# Fitting a nanobody to peptide deformylase

The surface this nanobody covers on bacterial peptide deformylase is a patchwork of loops, strands and helices. It mixes hydrophobic and aromatic side chains with charged ones, and includes several glycines, which leave the backbone open to a partner.

Target sequence: MPILPIRTIGDPVLSHRAREVETIDARLDQLIEDMIVTMHEAPGVGLAAPQVGVDLRLFVWDIGDGPDVAINPEIVERTGTWRYEEGCLSVPGYFWPIERPRTVLLRYVTRDGEVAELEGSDLLGRVFQHETDHLDGVLLIERLDEEERREAKQRIARERWLGN

Starting nanobody: EVQLVESGGGLVQPGGSLTLSCAASGSLSIFFMVAWYRQAPGKKRELVAEIFIAGRTKYMDSVKGRFTISRDNAKNSVYLQMNSLRAEDTAVYYCAASAGFGGGHEYTHWGQGTLVTVSS

Predicted starting complex, target first:
Amino acid sequence: MPILPIRTIGDPVLSHRAREVETIDARLDQLIEDMIVTMHEAPGVGLAAPQVGVDLRLFVWDIGDGPDVAINPEIVERTGTWRYEEGCLSVPGYFWPIERPRTVLLRYVTRDGEVAELEGSDLLGRVFQHETDHLDGVLLIERLDEEERREAKQRIARERWLGN
Amino acid sequence: EVQLVESGGGLVQPGGSLTLSCAASGSLSIFFMVAWYRQAPGKKRELVAEIFIAGRTKYMDSVKGRFTISRDNAKNSVYLQMNSLRAEDTAVYYCAASAGFGGGHEYTHWGQGTLVTVSS
């Protein structure tokens, strides 16, 4: 089981803009470690704090190079396009091909308090965009076109009702 | 279209070892999860081992300590090292991969399989 419970679609924490992190202290460090363990156990390659019920602007990621964290992240550049199938731990059992920029430049604060920038392409760029959306209260279904989004919301609502 | 091709199957004595390989025809790094499944005659296909892009592994209970899954993204290959083989390990072994990321474990790409026979 994940150490922290993962929140799913319908939970208000997933639909609001998360608050800026103001202090990097031992409590935040513990949250970061708990999120990393939760992400690895789920399994996932990214996890945003709202997905574990915490209304803060941070996410963790690990695409095979070891875990890392972005505090108060912002995507400051976007180039290219890439259509790639996405799912989300907060919308379990569903995947959609979604077109997003292929490459992004992420500006963020490290857990040591330093400002950093990191270019992410392909999977890494996708993770940066997906997790940053969570901090803005945006689930991947909001990235579908209008008709597909409406159908997805209806399907999810019906299937969760029937499956519960 | 990325294809998966298994190799390394064969006949081996109980207690022996065998290494299975799964080669991807394209970049393995697009696959969030890669796994080995097996299916013995008349039995359901079962998950043997899986490895996530972040390196975490999971094993079915009966193979823990005997089998090791690994992936080499630079070589676009996944491996299953099988040690201390037993007769019940006899099966067709399949490589599987998931091309999307996020909370599902649906495998969308499958190889044709390689036969492993453990017999005296």
């Amino acid at each position: 089981m994940p150490i922290l419970p993962i929140r799913t679609i319908g939970d208000p924490v997933l639909s609001h803009r998360a608050r800026e992190v103001e202090t990097i202290d031992a409590r935040l460090d513990q949250l970061i470690e708990d999120m990393i363990v939760t992400m690895h156990e789920a399994p996932g390659v990214g996890l945003a704090a709202p997905q574990v019920g915490v209304d803060l602007r941070l996410f963790v990621w690990d695409i095979g190079d070891g875990p890392d964290v972005a505090i108060n992240p912002e995507i400051v550049e976007r180039t290219g396009t890439w259509r790639y199938e996405e799912g989300c731990l907060s919308v379990p059992g569903y995947f959609w091909p979604i077109e997003r920029p292929r490459t992004v430049l992420l500006r963020y604060v490290t857990r040591d308090g330093e400002v950093a920038e990191l270019e992410g392409s392909d999977l890494l760029g996708r993770v940066f965009q997906h997790e940053t959306d969570h901090l803005d209260g945006v689930l991947l279904i909001e990235r579908l076109d209008e008709e597909e989004r409406r159908e997805a919301k209806q399907r999810i609502a019906r299937e969760r009702w029937l499956g519960n | 279209e990325v294809q998966l091709v298994e190799s390394g199957g064969g006949l081996v004595q109980p207690g022996g070892s065998l290494t299975l390989s799964c080669a991807a025809s394209g970049s393995l790094s697009i696959f969030f999860m890669v796994a080995w499944y097996r299916q013995a005659p008349g039995k359901k296909r079962e998950l043997v081992a899986e490895i996530f892009i972040a390196g975490r592994t999971k094993y079915m209970d009966s193979v823990k300590g005997r089998f090791t899954i690994s992936r080499d993204n630079a070589k676009n290959s996944v491996y299953l090292q099988m040690n201390s083989l037993r007769a019940e390990d006899t099966a067709v072994y399949y490589c599987a991969a998931s091309a999307g990321f996020g909370g599902g474990h649906e495998y969308t790409h499958w190889g044709q399989g390689t036969l492993v026979t453990v017999s005296s």

Residues are numbered sequentially along each chain, not by an antibody scheme. Each mutant is built on the running best and compared with it, beginning with the starting design, which has no reliably predicted position on the target. All structures, gains, losses and ties here are computed rather than measured.

## F52D, I53F and R56K

In the binder's CDR2 loop, Phe52 becomes acidic, Ile53 becomes aromatic and Arg56 becomes lysine. None has established contacts to lose. What's the predicted binding verdict on this trio? Unfavorable: weaker binding.

The mutant also lacks a settled position, so contacts cannot explain the decline. The starting design stays.

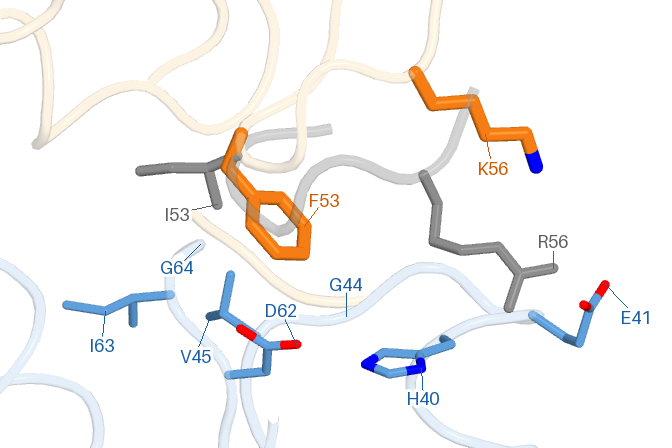
I53F and R56K near target His40, Val45 and Ile63, with old side chains in gray, new ones in orange and target residues in blue. Here and below, any dashes link polar atoms that lie close in one sampled model; the text follows the consensus of the predictions, so the two can differ.

## M33H, F52R and F101W

This mutant puts histidine in CDR1, arginine in CDR2 and a larger aromatic ring in CDR3, again replacing residues with no known partners. Is it predicted to be a stronger binder? No, a weaker one.

There is still no dependable complex to interpret, and all three mutations are dropped.

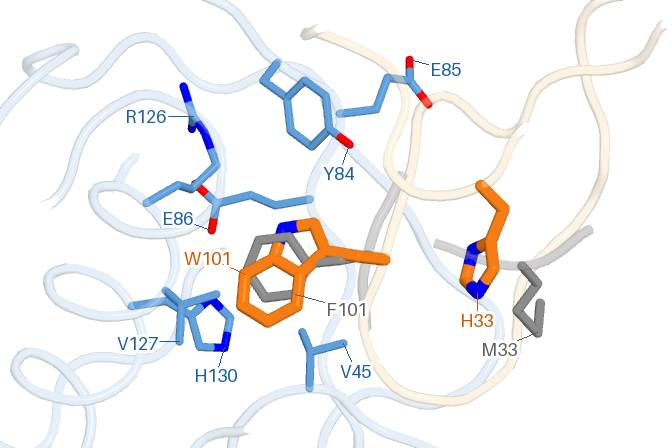
F101W and M33H with target residues including Val45, Glu86 and His130.

## R56I, F101L and G102H

Still on the unplaced starting design, Arg56 in CDR2 loses its charge, while in CDR3 Phe101 shrinks to leucine and Gly102 gains an imidazole ring. With these changes, would you expect a stronger or weaker binder? Much stronger, according to the prediction.

The nanobody now takes up a defined position. Its Ile56 rests against target His40. Leu101 nestles among target Val45, Glu86, Arg126 and His130, with a backbone-to-backbone hydrogen bond to Val45. His102 lies along target Gly87, Cys88 and Leu89 and hydrogen bonds to the Cys88 backbone.

Leucine may fit where a broad ring cannot, and histidine offers both a flat face and polar atoms, but no single mutation can be credited. All three go into the new running best.

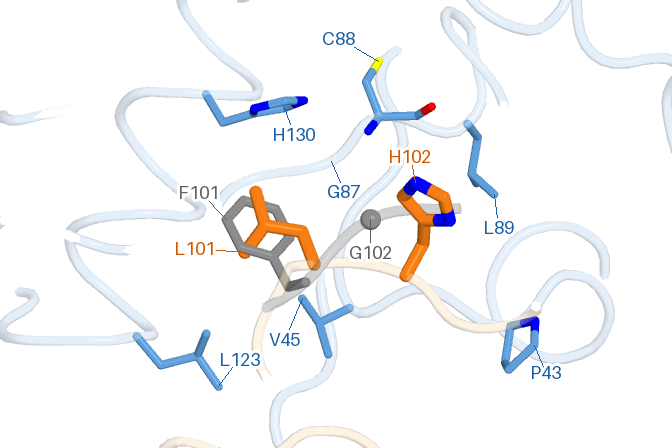
F101L and G102H among target Val45, Gly87, Cys88, Leu89 and His130.

## M33K

The binder's Met33, in CDR1, leans on target Pro43, and lysine replaces it with a chain ending in a positive charge. How would you describe the predicted impact on binding? Negative, most likely.

Lys33 finds no lasting partner. Binder Leu101 leaves target Val45 and forms backbone bonds with Glu85 and Gly87 instead, while binder Phe32 moves onto Val45. In this setting, giving up the proline contact may disturb the fit of CDR3. The running best is unchanged.

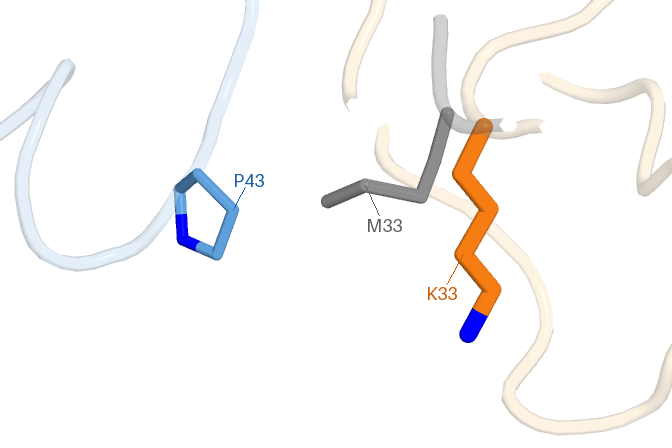
M33K beside target Pro43.

## F52N, I56R and H102G

The binder's Phe52, which covers target Pro43, Gly44 and Val45, becomes a small polar asparagine. Ile56, on target His40, and His102, on the target's Cys88 loop, revert to their starting identities. True or false: compared with the running best, predicted binding changes very little. False; it deteriorates sharply.

The complex is no longer well defined. Stripping three contact points at once probably leaves too little to anchor it, and the mutant is discarded.

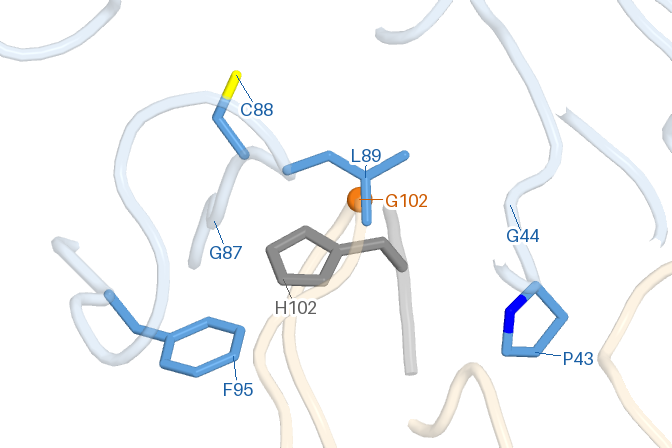
H102G next to target Gly87, Cys88, Leu89 and Phe95.

## A99G

Ala99 in the binder's CDR3 touches target Tyr84, and glycine removes its methyl group. Does A99G strengthen the modelled hold on the target? No, binding stays roughly where it was.

Gly99 only grazes Tyr84, while binder Phe32 gains contact with target Pro43, Gly44 and Val45. Either the methyl contributes little or the new packing compensates. The running best keeps alanine.

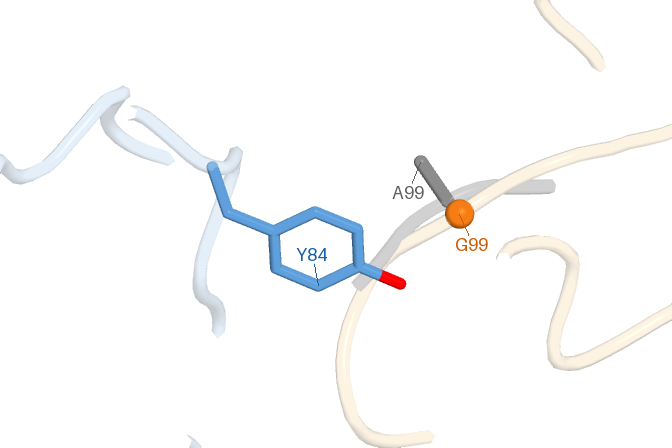
A99G beside target Tyr84.

## G100M

Gly100 in CDR3 uses its backbone to hydrogen bond with target Tyr84 and the backbone of Glu85. Methionine adds a long, flexible side chain. What's the computed verdict on G100M? Unfavorable: binding weakens.

Met100 keeps the Tyr84 bond and lies against target Glu85 and Phe95, but loses the Glu85 backbone bond. Binder Ala99 comes off Tyr84, and Leu101 trades its hold on target Val45 for a backbone bond to Glu85. Accommodating methionine seems to cost more than its packing returns, so glycine stays.

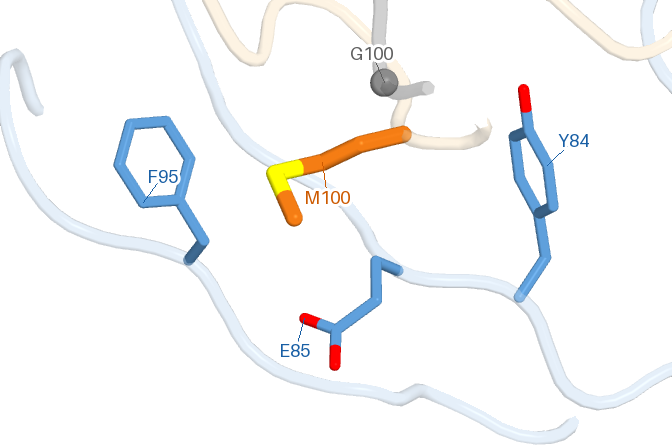
G100M with target Tyr84, Glu85 and Phe95.

## G100N and T108R

Asparagine now replaces Gly100, the binder's link to target Tyr84 and Glu85. Further along CDR3, Thr108, which just brushes Glu85, becomes arginine. Is this variant expected to bind more strongly? No, far more weakly.

An arginine near a glutamate might suggest a salt bridge, but no reliable complex emerges. The two effects cannot be separated, and neither mutation is kept.

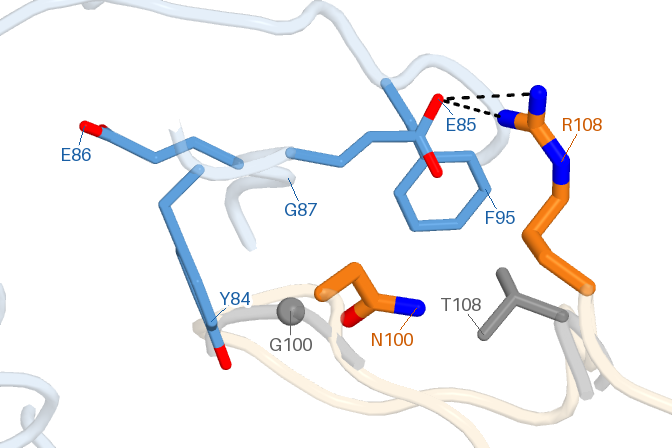
G100N and T108R near target Tyr84, Glu85, Glu86 and Phe95.

## G100V

The same binder glycine, with its backbone bonds to target Tyr84 and Glu85, becomes a short, branched valine. Would you call the result a stronger or weaker binder? Neither; it is predicted to be comparable.

Val100 exchanges those bonds for packing against target Glu85 and Phe95. Binder Leu101 shifts from target Val45 and Arg126 toward Tyr84, and binder Phe32 picks up Gly44 and Val45. A compact side chain may be easier to accommodate than methionine, though the contacts do not clearly explain the difference. The running best stands.

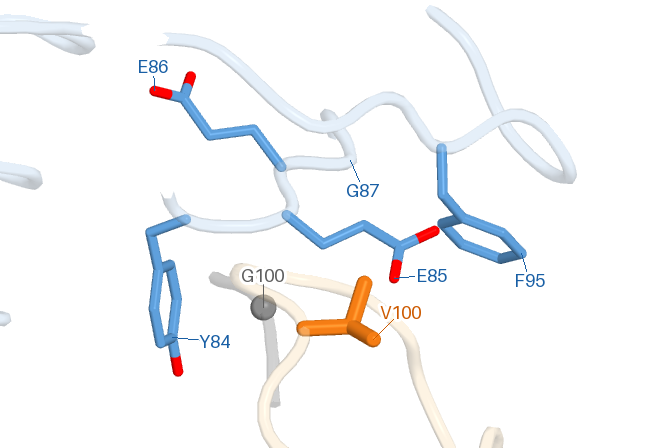
G100V with target residues including Tyr84, Glu85 and Phe95.

## F32D, G100K and G103N

Phe32 in CDR1, in faint contact with target Val45, becomes aspartate. Two CDR3 glycines also gain side chains: Gly100, bonded to target Tyr84 and Glu85, and Gly103, whose backbone pairs with that of target Pro43. What impact on binding would you expect? Strongly negative, the prediction says.

The nanobody loses its defined position. Two new charges and a less pliable loop could each contribute, and none of the mutations is retained.

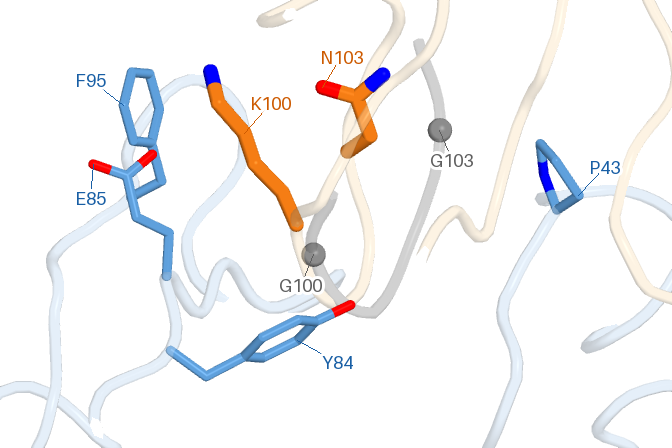
G100K and G103N near target Pro43, Tyr84, Glu85 and Phe95.

## A99G, H102G and H105R

These mutations all fall in the binder's CDR3, where Ala99 meets target Tyr84, His102 grips the target's Cys88 loop and His105 rests on target Phe95. True or false: together they make little difference to computed binding. False; it falls steeply.

No clear binding arrangement survives, and the mutant is dropped. Since A99G alone is tolerated, suspicion falls on the histidine replacements. H102G has now appeared in two large losses, though never by itself.

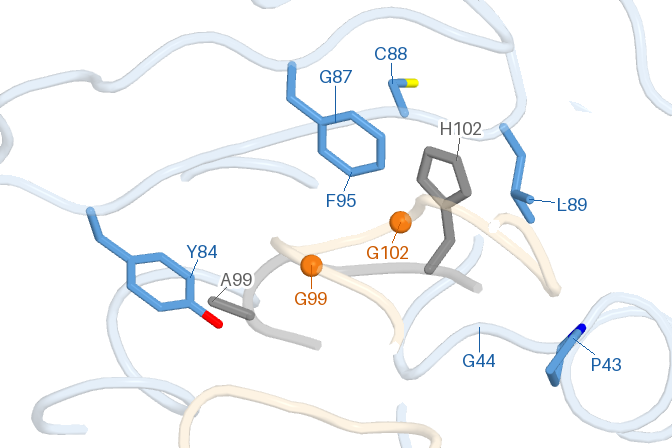
H102G and A99G with target Tyr84, Gly87, Cys88 and Leu89.

## F52V and G100N

Valine trims the binder's Phe52, which spans target Pro43 through Val45, and asparagine replaces Gly100 beside target Tyr84 and Glu85. Does the pair strengthen the predicted grip? No, it gets weaker.

Val52 reaches only Pro43. Asn100 contacts target Glu85 and Phe95 without glycine's hydrogen bonds, and binder Leu101 switches its backbone bonding from target Val45 to Glu85 and Gly87. Reduced CDR2 coverage, a displaced CDR3 or both could be responsible. Neither mutation carries forward.

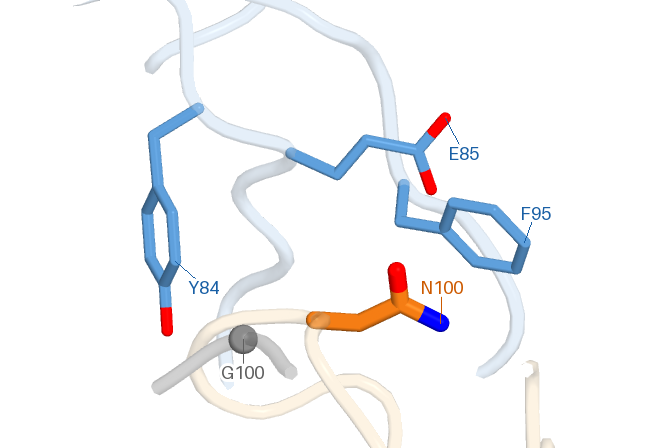
G100N beside target Tyr84, Glu85 and Phe95.

## M33W and H102S

Binder Met33, against target Pro43, grows into tryptophan, while His102, along target Gly87 through Leu89, shrinks to serine. What's the modelled verdict? Very unfavorable: much weaker binding.

The mutant cannot be placed with confidence and is set aside. Serine may be too short to reproduce histidine's packing and hydrogen bond, and tryptophan may crowd the proline.

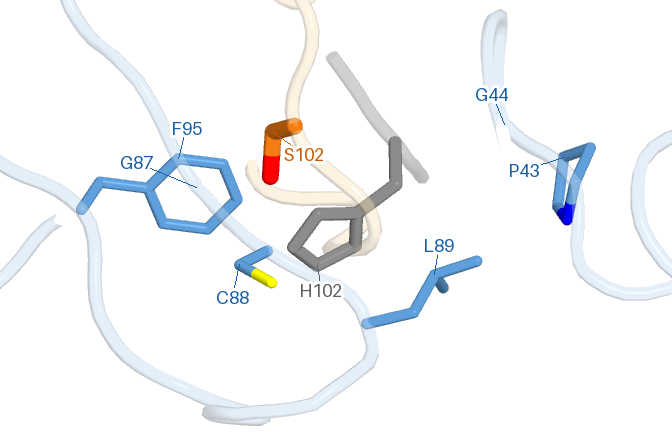
H102S, laid onto the earlier design's pose, near target Gly87, Cys88 and Leu89.

## F32L and S98A

Phe32 in CDR1 only skims target Val45, and Ser98 in CDR3 has no persistent target contact. They become leucine and alanine. Is this variant a stronger binder in the prediction? Yes, stronger.

Leu32 now packs against Val45, plausibly because its smaller aliphatic side chain fits more closely. Ala98 remains out of contact, though it could influence the loop's shape. Either might supply the gain, and both enter the running best.

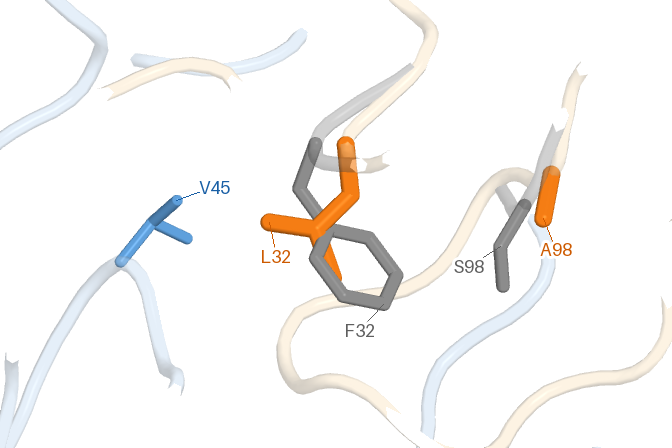
F32L and S98A with target Val45.

## G103S

The binder's Gly103 forms a backbone hydrogen bond with target Pro43. If it became serine, would you expect stronger or weaker binding? Weaker, and by a large predicted margin.

Ser103 makes no stable target contact, and the damage spreads along CDR3: Ala99 and Gly100 lose their links to target Tyr84, and Leu101 its hydrogen bond to target Val45. A new contact between binder Leu32 and target Leu123 does not make up for this. The loop probably needs glycine's small size or backbone freedom here, and Gly103 stays.

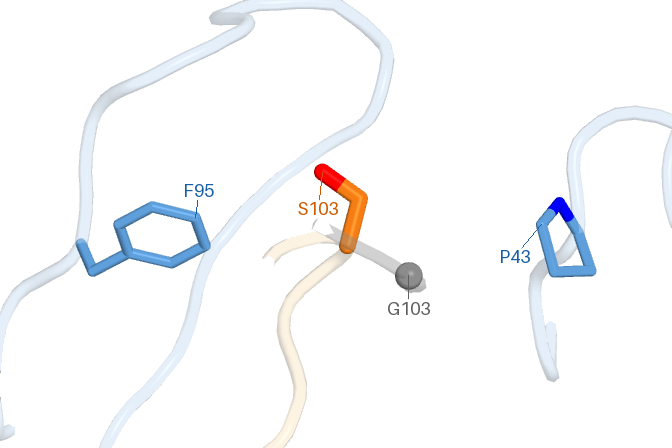
G103S near target Pro43 and Phe95.

## M33K alongside Leu32 and Ala98

Lysine again replaces Met33 in CDR1, this time in a running best where the methionine has no consistent target contact. How would you describe the computed impact on binding? Positive, most likely.

Lys33 does not engage the target either. Instead, binder His105 gains packing with target Glu86 and a hydrogen bond to the Gly87 backbone, while binder Leu32 releases target Val45 and binder Phe52 releases Gly44 and Val45. The benefit appears indirect. With no Pro43 contact left for position 33 to lose, lysine may escape its earlier cost, and the mutation is kept.

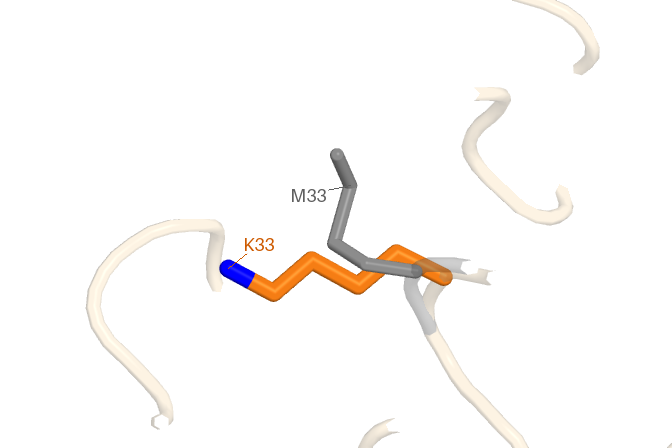
M33K, with no target residue close enough to be drawn.

## What the target wants

The best design overall carries F32L, M33K, R56I, S98A, F101L and G102H. It is predicted to bind far better than the start, with a confidently modelled interface.

Final sequence: EVQLVESGGGLVQPGGSLTLSCAASGSLSIFLKVAWYRQAPGKKRELVAEIFIAGITKYMDSVKGRFTISRDNAKNSVYLQMNSLRAEDTAVYYCAAAAGLHGGHEYTHWGQGTLVTVSS

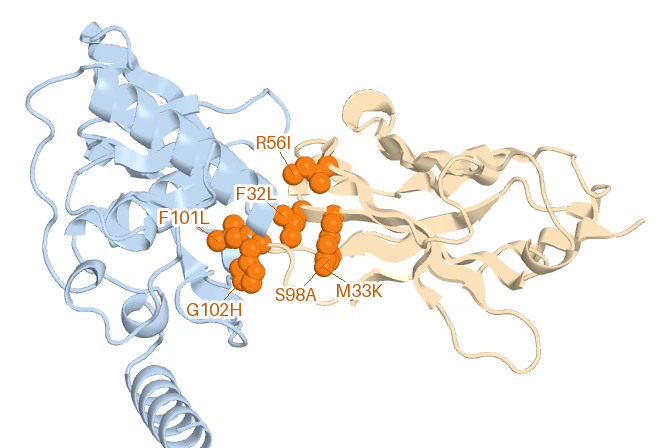
The whole final complex, with the target in pale blue, the binder in pale orange and side chains that differ from the start as orange spheres.

The predictions favor an interface carried by CDR3, with much of its hydrogen bonding directed at the target's backbone. That means a medium-sized aliphatic leucine at binder position 101, against target Val45, Glu86 and His130, then a histidine at 102 for the target's Cys88 loop and a glycine at 103 for target Pro43. Binder Ala99 and Gly100 meet target Tyr84, and binder His105 combines packing on target Glu85, Glu86 and Phe95 with hydrogen bonds to Glu85 and Gly87.

Around this core, the favored design places hydrophobic side chains: binder Ile30 on target Trp82, Phe52 on Pro43, Ile53 on Ile63 and Ile56 on His40. None of these is tested alone, so their individual worth is uncertain.

The predictions argue against even a small serine at binder position 103, and against combinations that remove His102 or replace Phe52. Position 100 tolerates valine, but nothing tried there beats glycine. Lysine at 33 is favored only once Leu32 and Ala98 are present, so a rejected mutation can deserve another look after its neighbors change.